Scientist: The target is a bacterial protein containing a KilA-N DNA-binding domain, and the binder is a 72-residue minibinder.

Target sequence: MGDVVNNPDYFENLKDLIVELRGQRVLLDADVAKIYGVETKRINEAVKNNPDKFPAGYIIDLDKAEWDGLKSKFSTSTKGGKVKLPSAFPEKGLYMLATILKSPQAVQATLAIIETFSKS

Starting binder: SSEEMRRELRRLLEKALYMILDGDGLSEEIYREISEFLRKFGLPFTPPDPDSDGVAQFIDFILFAFEEAKKR

Here is the predicted structure of the unmutated complex.
Amino acid sequence: MGDVVNNPDYFENLKDLIVELRGQRVLLDADVAKIYGVETKRINEAVKNNPDKFPAGYIIDLDKAEWDGLKSKFSTSTKGGKVKLPSAFPEKGLYMLATILKSPQAVQATLAIIETFSKS
Amino acid sequence: SSEEMRRELRRLLEKALYMILDGDGLSEEIYREISEFLRKFGLPFTPPDPDSDGVAQFIDFILFAFEEAKKR
Repeated sequence: MGDVVNNPDYFENLKDLIVELRGQRVLLDADVAKIYGVETKRINEAVKNNPDKFPAGYIIDLDKAEWDGLKSKFSTSTKGGKVKLPSAFPEKGLYMLATILKSPQAVQATLAIIETFSKS
Repeated sequence: SSEEMRRELRRLLEKALYMILDGDGLSEEIYREISEFLRKFGLPFTPPDPDSDGVAQFIDFILFAFEEAKKR
């Protein structure tokens, strides 16, 4: 998989990753991790270590029905034994993550996210 | 113009993010540049929660400014 900043088609595909949950446009934690060029555990750690930075409106924890409805978007064949429901991030949460993650891609990924969300 | 506004927003966002990630937080220079941006484009921005920290207020500014650029 190429770098987000070296693949212009990657930014055009960001709109396909946006899902609507509870009336908000969001990105799932695994997709956010790929966009920022970090492991998903880094996303989870950022939230766990900075709970005051992710109040209501910054993060959504999916319920089972929501996740079941979205599973066809992800390949579920990668691993068995996963029972943890993912988190999702509205725009405010994405920008807050960018200020916490020490990722080389965070700045450029944030710019791509803002442009994608502002267009829809 | 909308394109000029978006270019300046992108530059300001990039500068601010690098400052925050370097551990310096948002400097007086960033607040001055925000004020200059608002004056240049005639935008009436007031932080929705003036008691929130500077990063949260910066995020509110960015969301407001890109929405304004979308209108143009």

What is the site like?

Colleague: It is mostly helical, with target Tyr95, Met96, Thr99, Val107, Thr110, Leu111 and Ile114 offering packing surface among charged residues such as Glu91, Lys92 and Glu115. The binder meets it with helices 1 and 3. Structures and outcomes alike are computed, so binding is judged from modelled interfaces and not measured.

Scientist: Binder Phe66 rests on target Ile114, and binder Lys70 grazes Ser118 and Ser120. What do F66E and K70P do?

Colleague: The variant underperforms in silico. Glu66 keeps Ile114 and hydrogen-bonds to target Tyr95, but sits near the similarly charged Glu91, while Pro70 has no lasting contact. Repulsion or proline's disruption of the helix could be responsible.

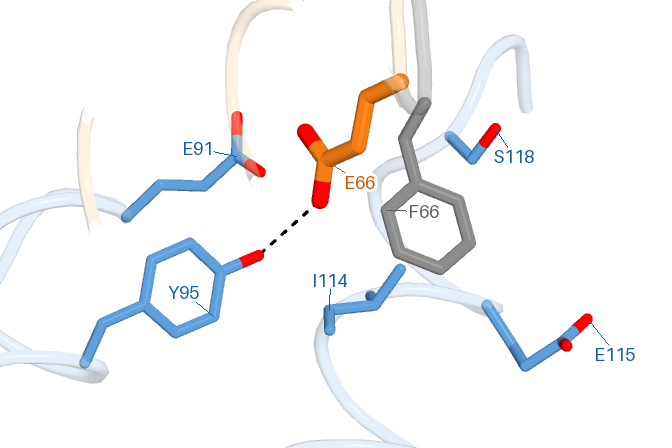
F66E near target Glu91, Tyr95 and Ile114, with the old side chain gray, the new one orange and target residues blue. Each close-up shows one of several predicted models, with close polar atoms joined by dashes; a bond that most other predictions lack is treated as absent in the text.

Scientist: What about L21I, V55A and L63D? Leu21 brushes the target around Lys102, Val55 lies against Met96 and Thr99, and Leu63 against Glu91, Lys92 and Tyr95.

Colleague: Predicted binding is weaker. Ile21 settles on target Lys102 and Val107, but Ala55 loses its partners and Asp63 keeps only Lys92. Thinning helix 3's packing in two places at once may be the cost.

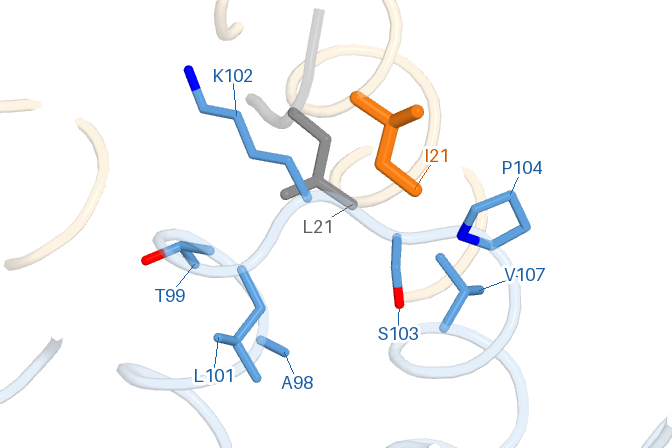
L21I with target Lys102, Pro104 and Val107.

Scientist: And I62A with L63M? Ile62 only skims target Ile114, and Leu63 has those same three partners.

Colleague: That pair is computed to be unfavorable. Met63 retains all three, while Ala62 makes no stable contact. So little changes that the contacts don't explain the result.

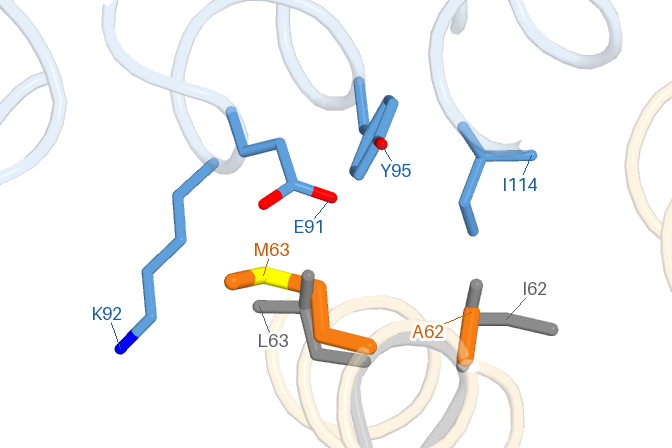
L63M and I62A with target Glu91, Lys92, Tyr95 and Ile114.

Scientist: Tyr18 touches target Val107, Ile20 touches Thr99, and Ile59 spans Lys92, Tyr95 and Met96. How do Y18Q, I20V and I59T fare?

Colleague: They are predicted to be severely damaging. The binder can't be placed reliably, so its new contacts are unknown. All three changes remove nonpolar surface, a plausible cause.

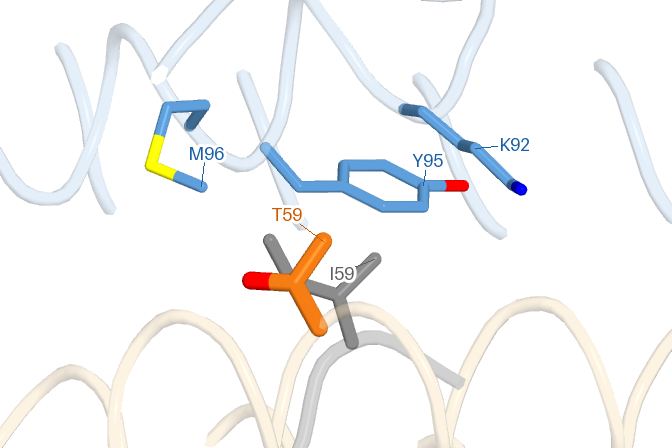
I59T with target Lys92, Tyr95 and Met96.

Scientist: Take I20L, V55L and K70H. Ile20 is on target Thr99, Val55 on Met96 and Thr99, and Lys70 just reaches Ser118 and Ser120.

Colleague: This variant is predicted to bind more weakly. Both leucines keep the old partners, Leu20 adds a backbone hydrogen bond to target Lys102, and His70 has no regular contact. Nothing there clearly accounts for the decline.

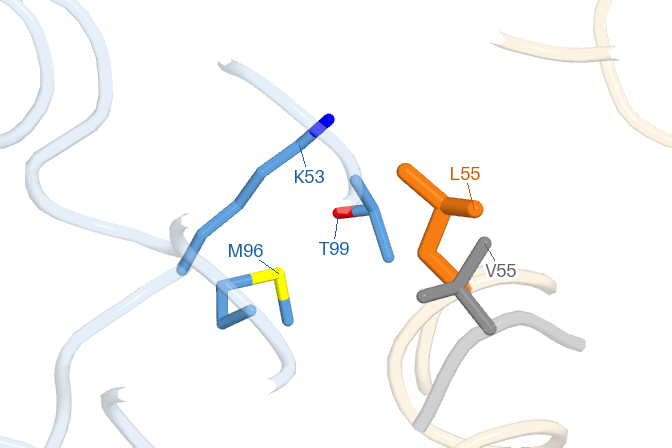
V55L with target Lys53, Met96 and Thr99.

Scientist: What about I20P and L21F, where Ile20 meets target Thr99 and Leu21 lightly touches that region too?

Colleague: The pair underperforms in silico. Pro20 leaves Thr99 and only grazes Lys102, while binder Phe21 and Leu17 now meet Thr99. Proline lacks a backbone amide hydrogen and may distort helix 1.

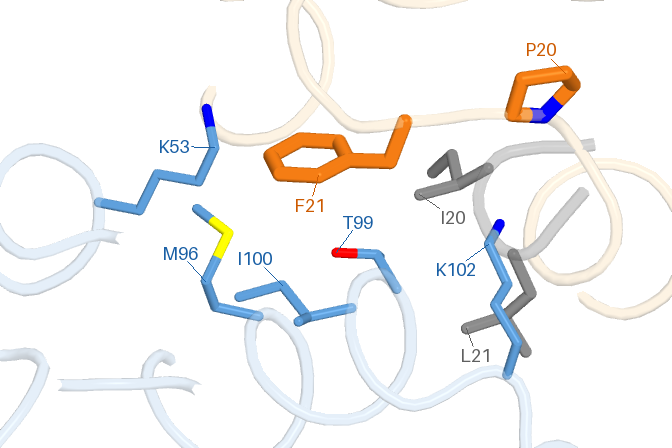
L21F and I20P near target Met96, Thr99 and Lys102, with the old binder laid onto the new pose.

Scientist: Arg10 lies on target Leu111 and forms a salt bridge with Glu115, Ile20 meets Thr99, and Lys70 skims the two serines. What happens with R10K, I20F and K70R?

Colleague: Predicted binding is stronger, and this becomes the working design. Lys10 keeps Leu111 and the bridge and also packs against Glu115. Phe20 stays on Thr99, and Arg70 grazes Ser118. The lysine or the phenyl ring may fit more snugly, but their effects can't be separated.

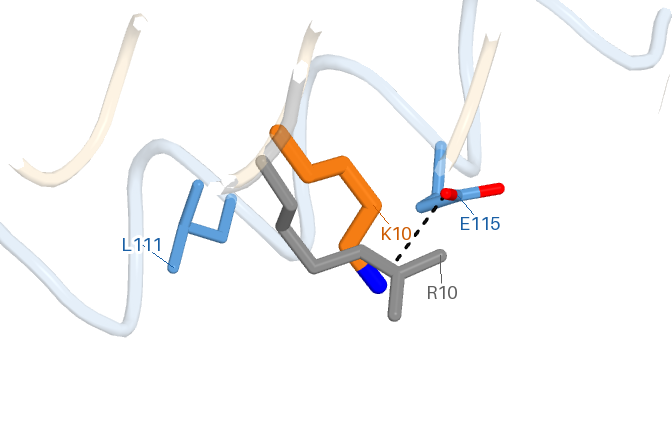
R10K with target Leu111 and Glu115.

Scientist: In that design, Leu17 covers target Ala98, Val107 and Thr110, and Phe20 covers Thr99. How about L17I and F20W?

Colleague: They are computed to be unfavorable. Ile17 trades Ala98 for Ala106, and Trp20 keeps Thr99 and adds a backbone hydrogen bond to Lys102. Binder Leu13 and Glu14 exchange target Leu111 for Thr110 and Val107 respectively, and Glu14 loses its hydrogen bond to Gln108. The new shapes may nudge helix 1 out of position.

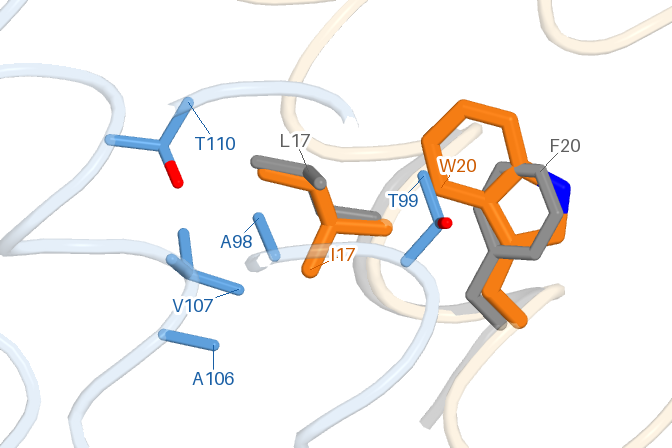
L17I and F20W with target Ala98, Thr99, Ala106, Val107 and Thr110.

Scientist: Leu21 now sits against target Lys102, Ser103 and Pro104, while Asp49, in a binder loop, has no consistent partner. What do L21I and D49V do?

Colleague: The variant outperforms the working design in silico and replaces it. Ile21 has the same partners, Val49 still has none, and binder Leu13 gains target Thr110. L21I also appeared in a weaker variant, so context seems to matter, and the contacts give no clear cause.

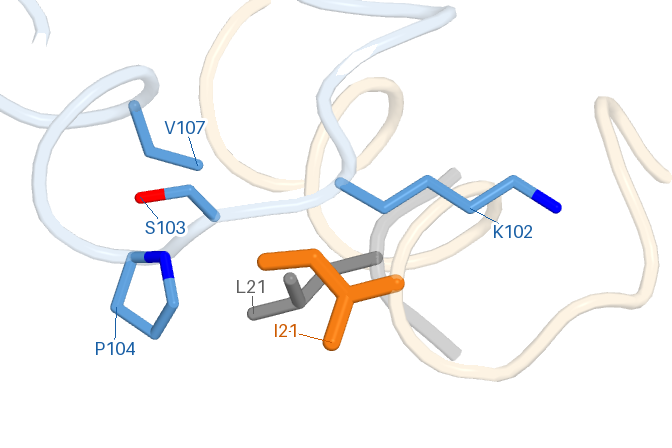
L21I with target Lys102, Ser103, Pro104 and Val107.

Scientist: And L17V with I59A? Leu17 reaches target Ala98, Thr99, Val107 and Thr110, and Ile59 reaches Lys92, Tyr95 and Met96.

Colleague: Predicted binding is much weaker, and the binder shifts. Val17 loses Ala98 and Thr99 while picking up Leu111, and Ala59 loses Met96. Binder Ile21 gains contacts, but Arg6 lets go of target Glu115 and Ser118. The shorter side chains probably seat the helices less well.

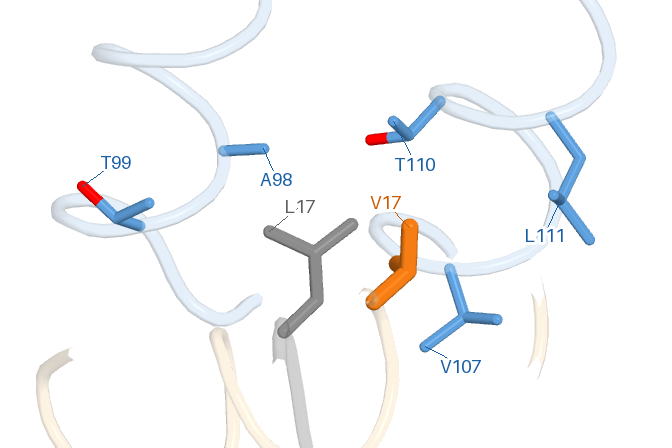
L17V with target Ala98, Thr99, Val107, Thr110 and Leu111.

Scientist: Consider Y18F, F20Y and D60E. Tyr18 is on target Val107, Phe20 is on Thr99, and Asp60 pairs with Lys92.

Colleague: They are predicted to be strongly damaging. Yet all three keep their partners, salt bridge included, so the contacts leave this large drop unexplained.

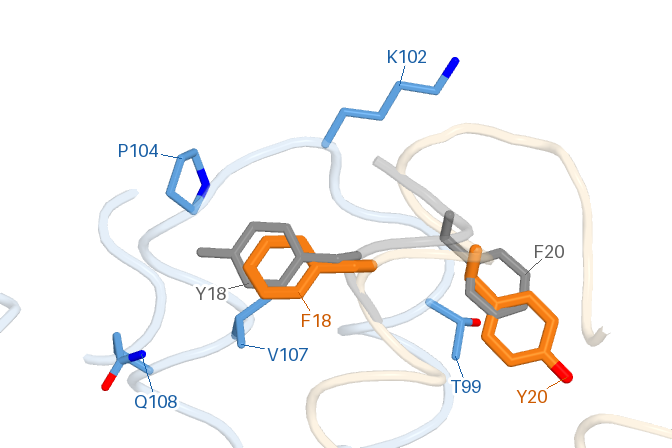
F20Y and Y18F with target Thr99, Lys102 and Val107.

Scientist: What about L17I, I59L and L63P? Leu17 spans target Ala98, Thr99, Val107 and Thr110, while Ile59 and Leu63 share Lys92 and Tyr95 and reach Met96 and Glu91 respectively.

Colleague: The variant is predicted to bind far more weakly. Ile17 exchanges Ala98 and Thr99 for Ala106, Leu59 loses Lys92, and Pro63 loses its contacts altogether. Proline probably disturbs helix 3, compounding the altered packing.

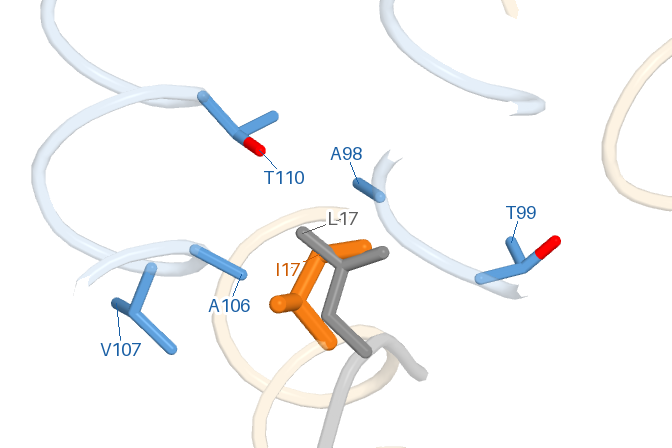
L17I with target Ala98, Thr99, Ala106, Val107 and Thr110.

Scientist: Leu13 lies against target Thr110, Leu111 and Ile114, and Glu14 against Leu111. How do L13A and E14D fare?

Colleague: They underperform in silico by a wide margin. Asp14 keeps Leu111, but Ala13 loses all three partners and instead makes a backbone hydrogen bond to target Tyr95. Other contacts rearrange too. Alanine may be too small for this patch, and aspartate favors helices less than glutamate does.

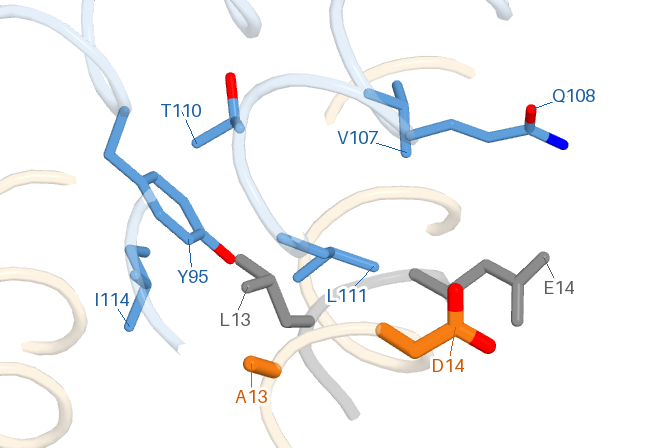
L13A and E14D with target Tyr95, Thr110, Leu111 and Ile114.

Scientist: And L13V, V55A and F66L? Leu13 has those same partners, Val55 touches target Met96, and Phe66 touches Ile114.

Colleague: Together they are predicted to be advantageous, giving a new working design. Val13 holds Leu111 and Ile114, Ala55 meets Met96 and Thr99, and Leu66 keeps Ile114. Binder Asp53 gains a salt bridge to target Lys53, and binder Lys10 and Ile62 gain Ile114 and Tyr95. Some contacts go, including binder Asp60's bridge to Lys92 and Leu63's contact with Tyr95. Smaller, still nonpolar side chains may let the helices settle better, though no single change can be credited.

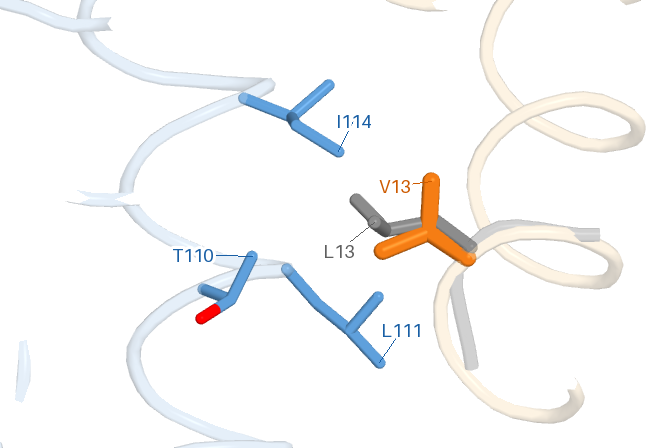
L13V with target Thr110, Leu111 and Ile114.

Scientist: Asp24 forms a salt bridge with target Lys102, and Ile62 rests on Tyr95. What do D24F and I62F do?

Colleague: Predicted binding is weaker. Phe24 loses the bridge and finds no replacement. Phe62 reaches both Tyr95 and Ile114, but binder Val13 comes away from target Leu111 and Ile114, and Ala55 from Met96. The lost charge pair or crowding by the ring could explain it.

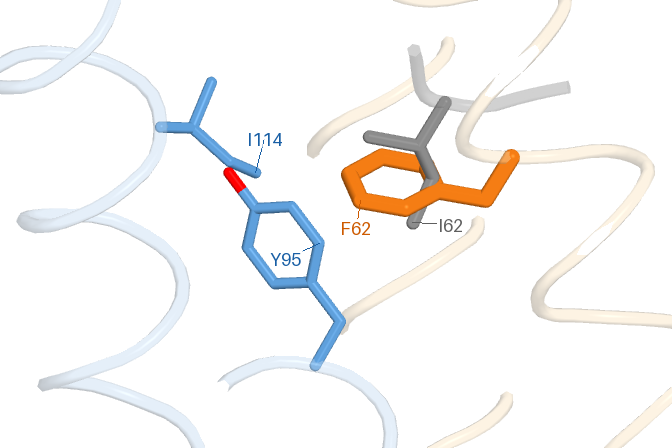
I62F with target Tyr95 and Ile114.

Scientist: How about D22E, Q57I and L63D? Asp22 and Gln57 have no steady partners, and Leu63 touches target Glu91 and Lys92.

Colleague: They are predicted to be tolerated, with about the same result, so the working design stays. Glu22 and Ile57 remain uninvolved. Asp63 loses Glu91 but forms a salt bridge with Lys92, as binder Asp60 does again. Those bridges, absent for Asp63 in the earlier variant, may offset the lost packing.

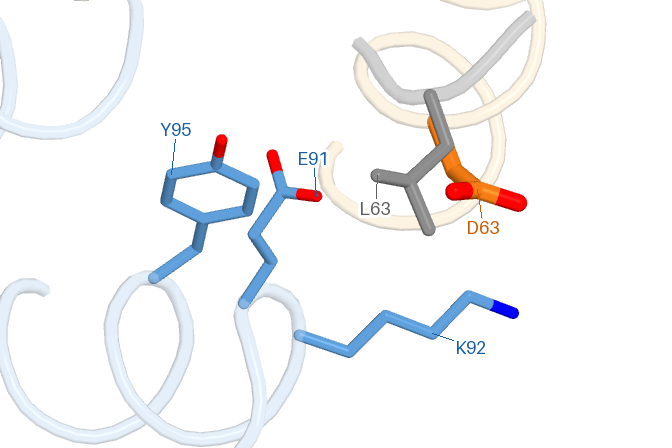
L63D with target Glu91, Lys92 and Tyr95.

Scientist: Which design is best overall?

Colleague: The one carrying R10K, L13V, I20F, L21I, D49V, V55A, F66L and K70R. It is predicted to bind far more tightly than the start, with a confidently modelled interface.

Final binder: SSEEMRRELKRLVEKALYMFIDGDGLSEEIYREISEFLRKFGLPFTPPVPDSDGAAQFIDFILFALEEARKR

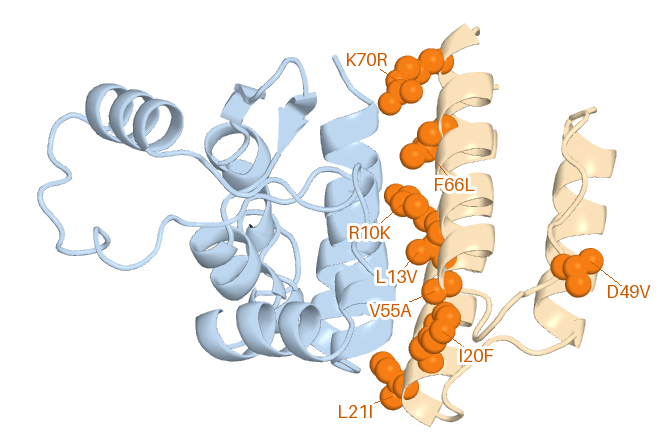
The final complex, with the target pale blue, the binder pale orange and side chains that differ from the start as orange spheres.

Scientist: So what does this target want from a binder?

Colleague: The predictions favor a nonpolar core across two helices, although the changes came in groups, so individual preferences are inferences. On helix 1, that means Val13 against target Leu111 and Ile114, Leu17 across Ala98, Thr99, Val107 and Thr110, Tyr18 on Val107, Phe20 on Thr99, and Ile21 on Lys102 and Pro104. On helix 3, it means a small Ala55 by target Met96, Ile59 across Lys92, Tyr95 and Met96, Ile62 on Tyr95, and Leu66 on Ile114. Every variant replacing binder Leu17 or Ile59 fares worse.

Around that core, they favor complementary polar groups: binder Arg6 and Lys10 with target Glu115, Glu14 with Gln108, Asp24 with Lys102, and Asp53 with Lys53. Binder position 63 can take leucine or, in some surroundings, an aspartate paired with target Lys92. They disfavor prolines in the binder's helices, an acid at position 66 near target Glu91, and trimming positions 13, 59 or 62 to alanine.